# Antibody Fv mutations against a DUF7336 domain-containing protein

Target, a DUF7336 domain-containing protein: MQKVYFLYHVLYEDTDDEVAKIIGIYSSYKNAELAMERTKNKPGFIDFPDGFQILEDVLNRDSWVEGFVTYTYPID

Starting Fv, numbered sequentially along each chain: VH: EVQLEESGPELVKPGASVKISCKASGYTFTDYYYNWLRQKPGQGLEWIGWVDEEQSNYNEKFKDKATLTADTSSSIVYMHLSSLTSDDNAVYFCTRGLWIFGLDYWGEGTLLTVSS VL: DILMTQTPLSLPVSLGDQASISCRSSQSLVYVNNEYALEWYLQKPGQSPTLLIYKASNRESGVPDRFSGSGSGTDFTLKISRVEAEDLGVYYCFQQSNFLGTFGAGTKLEVK

The two are predicted to dock like this:
């Protein structure tokens, strides 16, 4: 099982204004940490140090087994 | 099996230098960074610095005392200590780690004795 | 540099008591994923330290559930719900979130 590590920078998480950038994809957790340290003082990142996330995933594994579901319920 | 094997005890004279080694095995060497720590007799732990295959960083207190290097081909990290005095008498530990996951494996420690 | 202030420096207990150790940092230890880069280590006499807790509250594999870590920001606590003889030794908090590591001074847990 091959693991990969995504480095994200996320602003305004859990709001309507949420934005996310993928900084990169790394073969080890260490490489993702080092990339975060290279990035954290650059323009656009330096004022938002709490936005960094490292997420582990598995290479060649399907994440979604169902697509979007459309609901037509009344909004009252 | 993850192992960190430190070189054996050192007895040196004041003013000398010493190079302590830490051999890593049982995992991918470059997936971690390596820390060196000092513990004087009866005292707490002091962080000296960290090193990996490309870079290092130091506690300011040790910046002129210690030099950390790594050799990926042999999976060995080194600490060079210069201008030794009796203030350097301590056990020196190597550890591996990641920033958020801590120092999960430690060497047995290398006793350094500086005596005239 | 981040200063780590650990209290108490000596903690005498009777076996079976609860023990509580405090660690305060001079700066927030928030790191990636909004988790805290704060660890607790135990050094038993004559041994290398071992990792107990990482991310302020996550137990390392093999650590009994009587150990718990908590805290946020700058204030962190290690609790031992029922102290056993094998828990005696010196406890250290440690941070490494800014490329620079700092240990607390240590807390000696001993039988009173």
């Amino acid at each position: 099982m091959q693991k990969v590590y995504f480095l994200y920078h996320v602003l305004y998480e859990d709001t309507d204004d949420e934005v996310a950038k993928i900084i990169g994809i790394y073969s080890s957790y260490k490489n993702a940490e080092l990339a975060m340290e290279r990035t954290k003082n650059k323009p656009g990142f330096i004022d938002f140090p709490d936005g960094f996330q490292i997420l582990e995933d598995v290479l060649n594994r399907d994440s979604w087994v169902e697509g979007f579901v459309t609901y037509t319920y009344p909004i009252d | 099996e993850v192992q960190l094997e430190e070189s054996g005890p050192e007895l040196v004279k004041p003013g000398a230098s010493v190079k302590i080694s830490c051999k890593a095995s049982g995992y991918t060497f470059t997936d971690y960074y390596y820390n060196w720590l000092r513990q004087k007799p009866g005292q707490g732990l002091e962080w000296i610095g960290w090193v990996d295959e490309e870079q290092s960083n130091y506690n300011e207190k040790f910046k002129d005392k210690a030099t950390l290097t790594a050799d990926t081909s042999s999976s060995i990290v080194y600490m060079h200590l210069s201008s030794l005095t009796s203030d350097d008498n301590a056990v020196y530990f190597c550890t591996r780690g990641l920033w958020i996951f801590g120092l999960d494996y430690w060497g047995e420690g290398t006793l350094l004795t500086v005596s005239s | 540099d981040i200063l780590m202030t650990q209290t108490p420096l000596s903690l005498p207990v009777s076996l079976g008591d609860q023990a509580s150790i405090s660690c305060r940092s001079s700066q927030s230890l928030v790191y990636v994923n909004n988790e805290y880069a704060l660890e607790w280590y135990l050094q038993k006499p004559g041994q290398s330290p071992t990792l107990l807790i990482y991310k302020a509250s996550n137990r390392e594999s093999g650590v009994p559930d009587r150990f718990s870590g908590s805290g946020s920001g700058t204030d962190f606590t290690l609790k031992i719900s029922r102290v056993e003889a094998e828990d005696l030794g010196v406890y250290y908090c440690f941070q490494q979130s800014n490329f620079l590591g700092t240990f607390g001074a240590g807390t000696k847990l001993e039988v009173k």

All structures and effects on binding described here were computed, not measured.

## Trial 1

With heavy-chain L98Y and light-chain Y31S applied to the starting design, the initial reference, predicted binding weakened. Heavy-chain Leu98 in CDR-H3 had packed against target Tyr29 and Lys30, and light-chain Tyr31 in CDR-L1 against target Met36. The variant could not be placed reliably, so its contacts were unknown; tyrosine may have crowded the first site while serine underfilled the second.

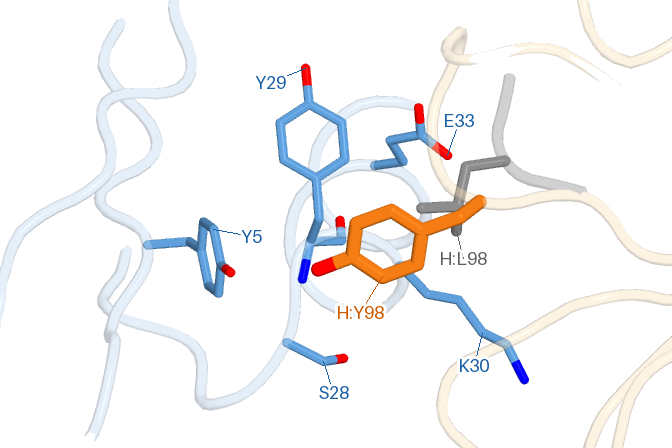
Heavy-chain L98Y overlaid on the reference pose near target Tyr29 and Lys30, with the old side chain gray, the new one orange and target residues blue. The close-ups each come from a single predicted structure, whose polar contacts are dashed; the text goes by what most predictions agree on, which may be fewer bonds.

## Trial 2

Scoring heavy-chain Y33D/D52Q suggested poorer binding. Heavy-chain Asp52 in CDR-H2 had formed a salt bridge with target Lys30, while Tyr33 in CDR-H1 only grazed target Lys30 and Glu33. No dependable pose emerged. Glutamine lacks the charge for that bridge, and the new aspartate may have repelled Glu33.

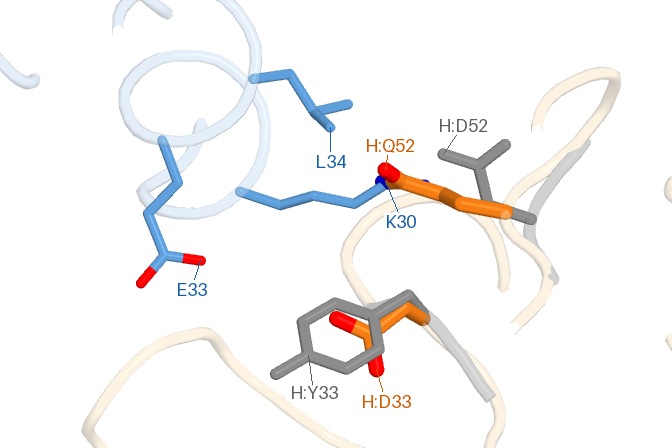
Heavy-chain Y33D/D52Q overlaid on the reference pose near target Lys30 and Glu33.

## Trial 3

Introducing light-chain V32I/N33W/F99W lowered predicted affinity. Light-chain Val32 had contacted target Met36 and the Phe52–Ile54 strand, Asn33 had hydrogen-bonded to that strand's backbone, and Phe99 in CDR-L3 had rested on target Glu37. All the replacements were larger and perhaps fitted poorly, but the binding mode was unresolved.

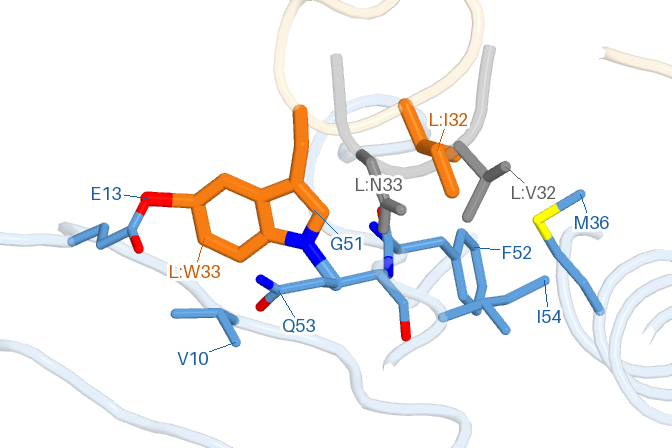
Light-chain V32I/N33W beside target Met36, Phe52, Gln53 and Ile54.

## Trial 4

When heavy-chain I100W and light-chain N33Y were applied, modelled binding weakened. Heavy-chain Ile100 had packed against target Tyr29, with a backbone hydrogen bond to target Glu33. The variant's placement was uncertain. A large ring may not have fitted there, and tyrosine was unlikely to reproduce the bond from light-chain Asn33 to the target Ile54 backbone.

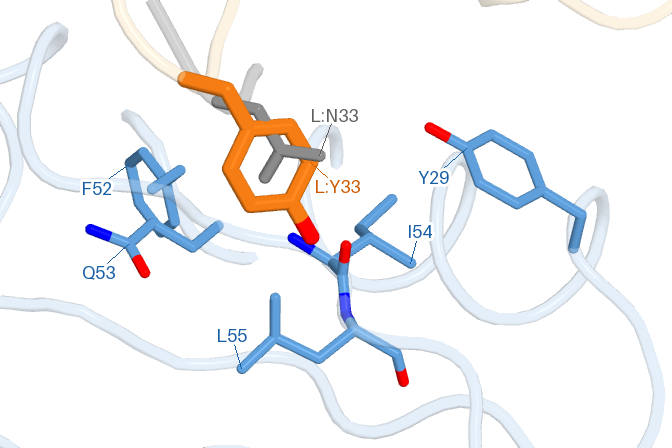
Light-chain N33Y overlaid on the reference pose near target Phe52, Gln53 and Ile54.

## Trial 5

Evaluation of light-chain Y31I/V32W suggested poorer binding. Both original residues had touched target Met36, with Val32 also lying against the target strand. Tryptophan was plausibly too bulky for this junction of helix and strand, although no trustworthy pose was available to show it.

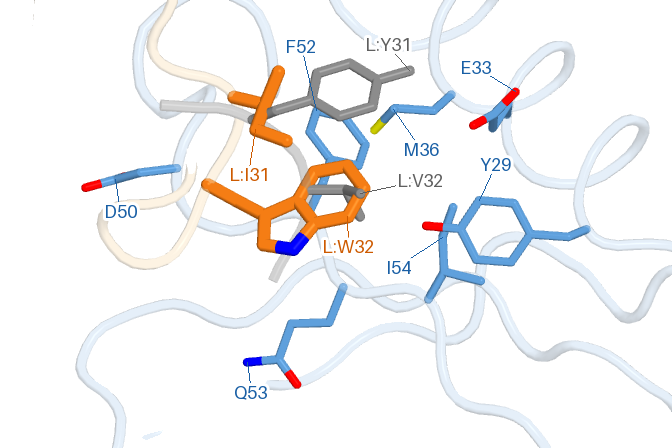
Light-chain Y31I/V32W beside target Met36, Phe52 and Ile54.

## Trial 6

Putting heavy-chain Y32L/L98M and light-chain F99W into the binder reduced predicted affinity. Heavy-chain Tyr32 had bonded to target Lys30 through its backbone, which leucine could in principle also do. The other mutations reshaped side chains lying against target Tyr29, Lys30 and Glu37. Without a settled pose, the contacts did not explain the decline.

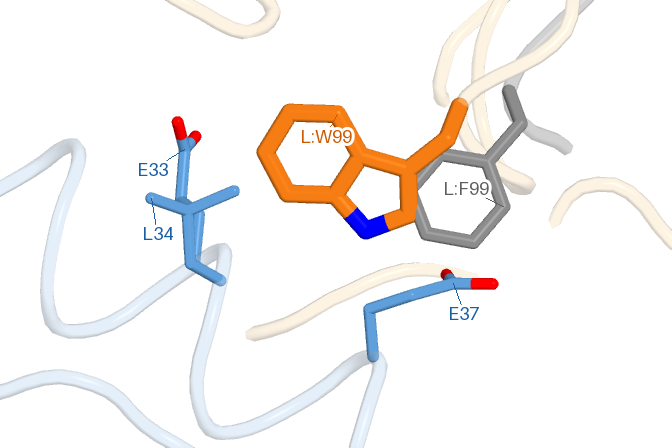
Light-chain F99W beside target Glu33, Leu34 and Glu37.

## Trial 7

With heavy-chain D31P and light-chain Y31T/V32G applied, binding was expected to weaken. Heavy-chain Asp31 had only brushed target Ser28 and Lys30. The smaller light-chain residues probably gave up packing around target Met36, and proline and glycine may have altered the loops, but the complex could not be modelled reliably.

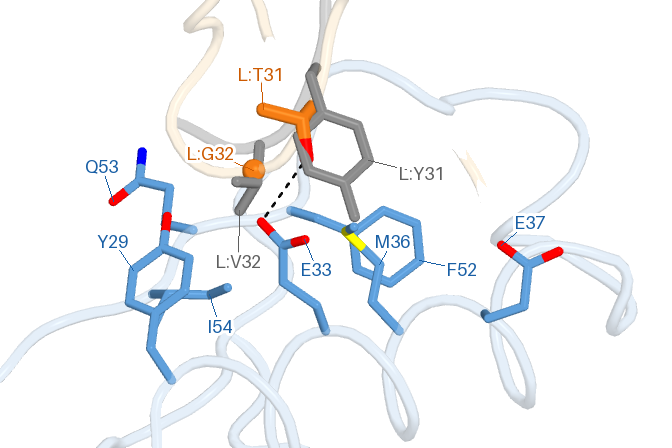
Light-chain Y31T/V32G beside target Met36, Phe52 and Ile54.

## Trial 8

Scoring light-chain V30L/Q96N suggested much better binding, and this variant became the reference. Light-chain Val30 had scarcely reached target loop residue Asp50, whereas the longer leucine packed against it. Neither glutamine nor asparagine at light-chain position 96 made steady target contact.

Elsewhere, heavy-chain Tyr33 gained a hydrogen bond to the target Lys30 backbone, and light-chain Tyr31 gained packing and a hydrogen bond with target Glu33. The Fv may therefore have seated better overall, though neither mutation could be credited alone.

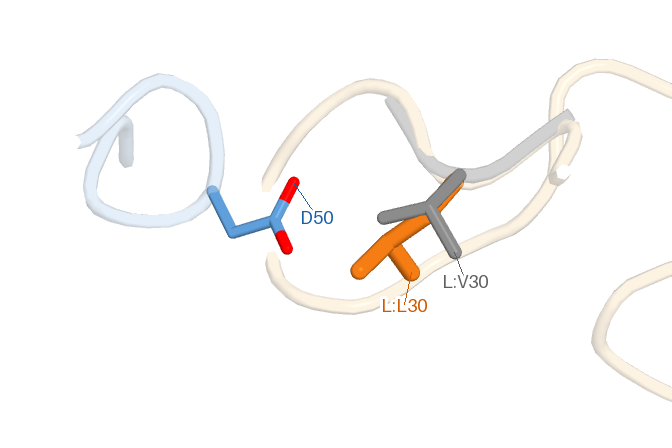
Light-chain V30L beside target Asp50.

## Trial 9

Introducing heavy-chain L98Q and light-chain V32R sharply lowered predicted affinity. In the new reference, heavy-chain Leu98 lay against target Lys30, and light-chain Val32 against target Met36 and the strand. The variant had no credible pose. Both mutations replaced compact hydrocarbon side chains with longer polar ones, probably a poor match for these packing sites.

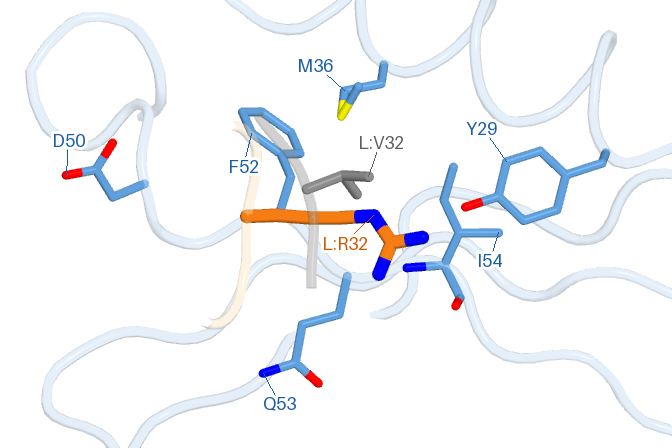
Light-chain V32R overlaid on the reference pose near target Met36, Phe52 and Ile54.

## Trial 10

When heavy-chain Y33N and light-chain Y31R were applied, modelled binding weakened greatly. Both tyrosines had hydrogen-bonded to target Glu33 and packed along its helix. Arginine might in principle have paired with the glutamate, but no reliable arrangement was found. Loss of nonpolar surface at both sites was one possible cause.

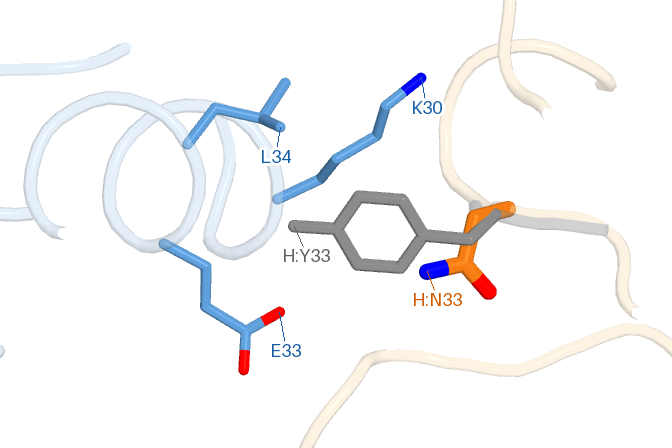
Heavy-chain Y33N overlaid on the reference pose near target Lys30, Glu33 and Leu34.

## Trial 11

Evaluation of heavy-chain I100V with light-chain Y31F suggested poorer binding. Heavy-chain Val100 preserved the packing on target Tyr29 and the backbone bond to target Glu33. Light-chain Phe31 still lay against target Glu33 and Met36 but, lacking a hydroxyl, lost the hydrogen bond to Glu33. That loss was the likeliest explanation, although Y31F was not tested alone.

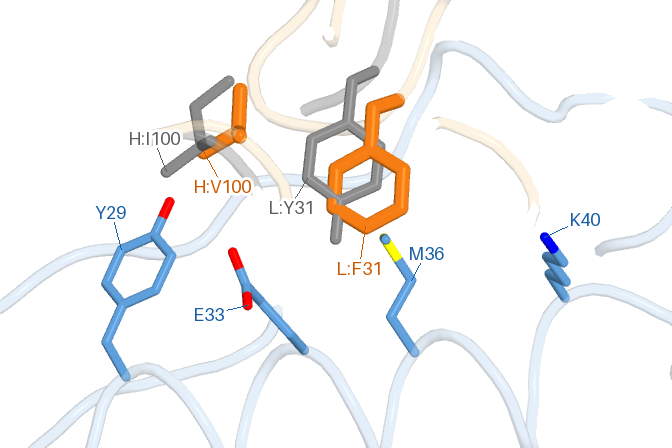
Heavy-chain I100V and light-chain Y31F beside target Tyr29, Glu33 and Met36.

## Trial 12

Putting heavy-chain Y32H and light-chain V32N into the binder caused a large fall in predicted affinity. The binding mode was undetermined, including the fate of the heavy-chain backbone bond to target Lys30. Asparagine is close to valine in size, so its polarity may have been unwelcome beside target Met36, Phe52 and Ile54.

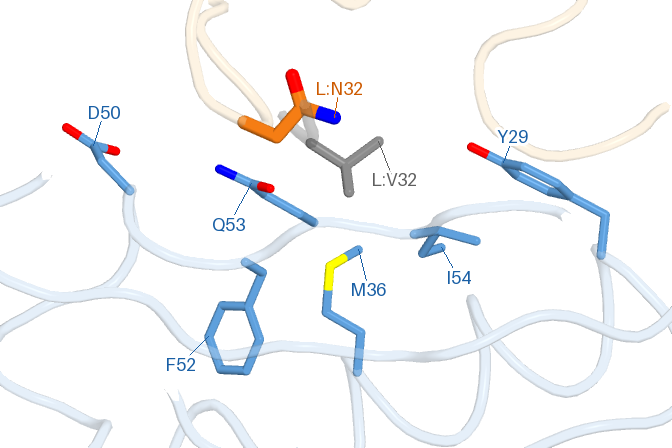
Light-chain V32N overlaid on the reference pose near target Met36, Phe52 and Ile54.

## Trial 13

With heavy-chain W99P/F101K and light-chain A37S applied, binding was expected to weaken. Heavy-chain Pro99 still packed against target Glu33 but, having no backbone NH, lost tryptophan's hydrogen bond to it. Heavy-chain Phe101 had packed on target Tyr29, whereas Lys101 made no steady contact; nor did light-chain position 37, before or after.

Heavy-chain Tyr33 also lost its hydrogen bonds to target Lys30 and Glu33. Any of these losses could have contributed.

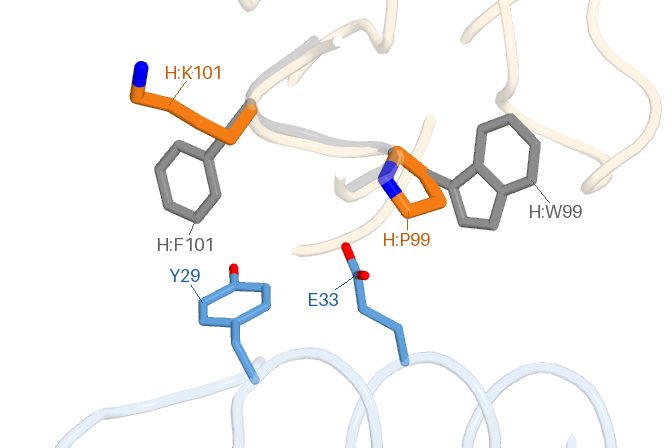
Heavy-chain W99P/F101K beside target Tyr29 and Glu33.

## Trial 14

Scoring heavy-chain L98M with light-chain Y31F/V32K suggested much poorer binding, and no dependable pose was obtained. The mutations altered the heavy-chain side chain resting on target Lys30, removed the light-chain hydroxyl that bonded to target Glu33, and put a charge where valine had met target Met36 and the strand. Y31F also appeared in the milder decline of trial 11, so its partners here probably added to the cost.

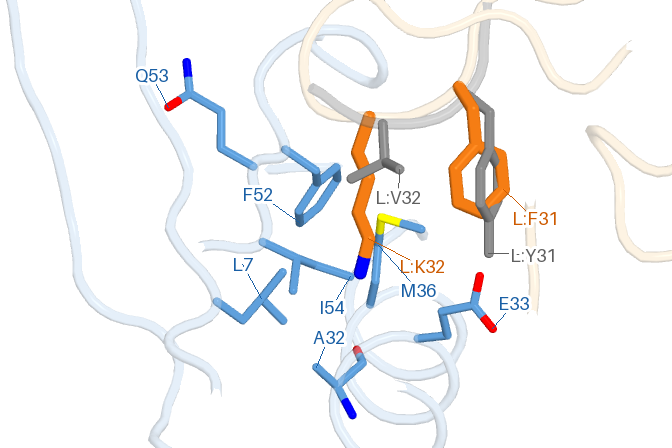
Light-chain Y31F/V32K overlaid on the reference pose near target Glu33, Met36 and Phe52.

## Trial 15

Introducing heavy-chain Y33L/I100S raised predicted affinity greatly, and the variant became the reference. Heavy-chain Leu33 kept only the packing against target Lys30, giving up tyrosine's hydrogen bonds and its other helix contacts. Ser100 retained isoleucine's packing and backbone bond while adding hydrogen bonds to target Tyr29 and Glu33.

Heavy-chain Trp50 and Trp99 now reached target Leu34, and Trp99 also reached target Glu37, while light-chain Phe99 lost contact with target Glu33. The smaller side chains may have let the helix settle closer, with serine supplying a polar partner for Glu33, but their effects were not separated.

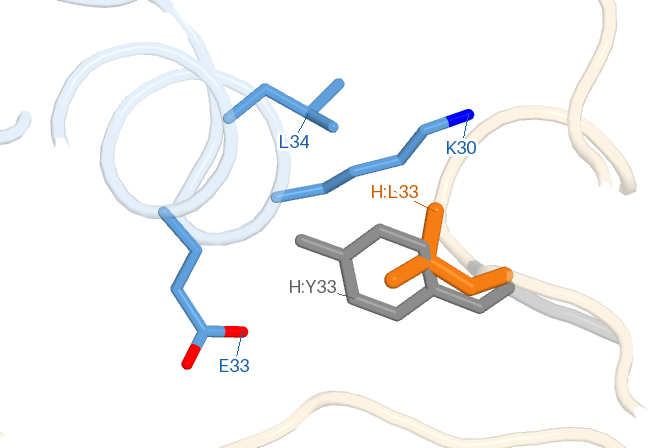
Heavy-chain Y33L beside target Lys30, Glu33 and Leu34.

## Trial 16

When heavy-chain W99P and light-chain A37S/N58D were applied, modelled binding strengthened, and the variant replaced the reference. Heavy-chain Trp99 had bonded to target Glu33 and packed against target Glu33, Leu34 and Glu37; proline only skimmed Glu33. Light-chain positions 37 and 58 made no steady target contact in either design.

Light-chain Phe99 shifted from target Met36 and Lys40 toward Glu33 and Leu34, perhaps using space vacated by the tryptophan. Light-chain Asn33 gained a hydrogen bond to target Tyr29 as heavy-chain Ser100 lost one. These exchanges did not clearly explain the gain. W99P and A37S had also appeared in trial 13, suggesting that the decline there arose from F101K or from the different background.

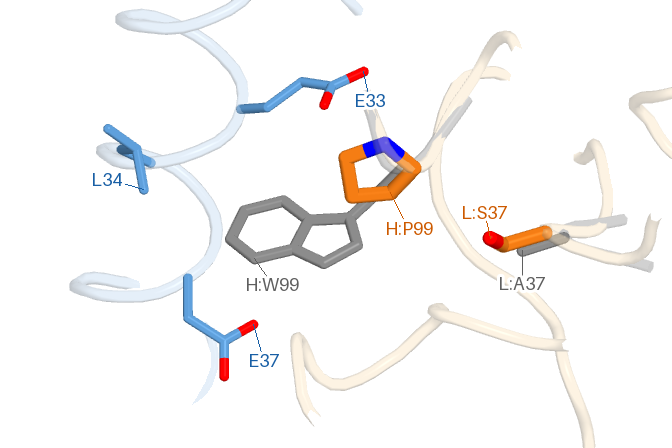
Heavy-chain W99P and light-chain A37S, shown with target Glu33, Leu34 and Glu37.

## Final design and target preferences

The best design came from trial 16 and carried heavy-chain Y33L/W99P/I100S and light-chain V30L/A37S/N58D/Q96N. Its interface was modelled with confidence, and its predicted binding far exceeded that of the start.

Final Fv: VH: EVQLEESGPELVKPGASVKISCKASGYTFTDYLYNWLRQKPGQGLEWIGWVDEEQSNYNEKFKDKATLTADTSSSIVYMHLSSLTSDDNAVYFCTRGLPSFGLDYWGEGTLLTVSS VL: DILMTQTPLSLPVSLGDQASISCRSSQSLLYVNNEYSLEWYLQKPGQSPTLLIYKASDRESGVPDRFSGSGSGTDFTLKISRVEAEDLGVYYCFQNSNFLGTFGAGTKLEVK

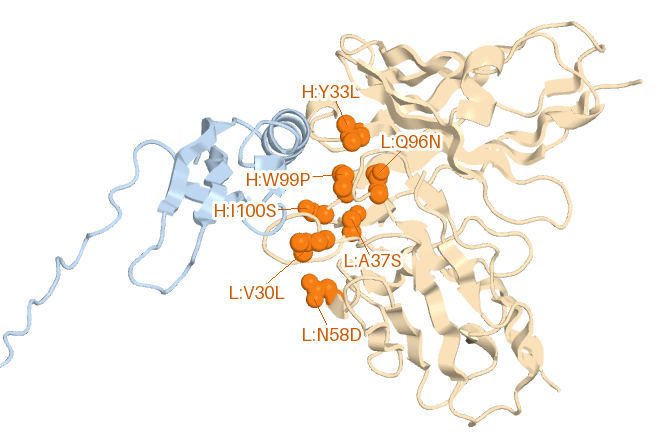
The final complex, with the target pale blue, the binder pale orange and side chains that differ from the start as orange spheres.

Along the target helix, the predictions favored acidic partners for Lys30 (heavy-chain Asp52 and Glu53) and hydroxyl partners for Glu33 (heavy-chain Ser100 and light-chain Tyr31). Nonpolar packing surrounded these bonds: heavy-chain Leu33 on Lys30, heavy-chain Leu98 and Phe101 on Tyr29, and heavy-chain Trp50 and light-chain Phe99 on Leu34.

At the neighboring strand and loop, they favored light-chain Val32 against target Met36 and Phe52–Ile54, Asn33 for bonding to the strand backbone, and Leu30 for reaching target Asp50.

Because mutations were always combined, individual preferences remained inferences. The predictions disfavored variants that replaced light-chain Tyr31 or Val32 or heavy-chain Leu98, put large rings at light-chain positions 33 or 99 or heavy-chain position 100, placed short polar residues at heavy-chain position 33, or gave up heavy-chain Asp52 or Phe101.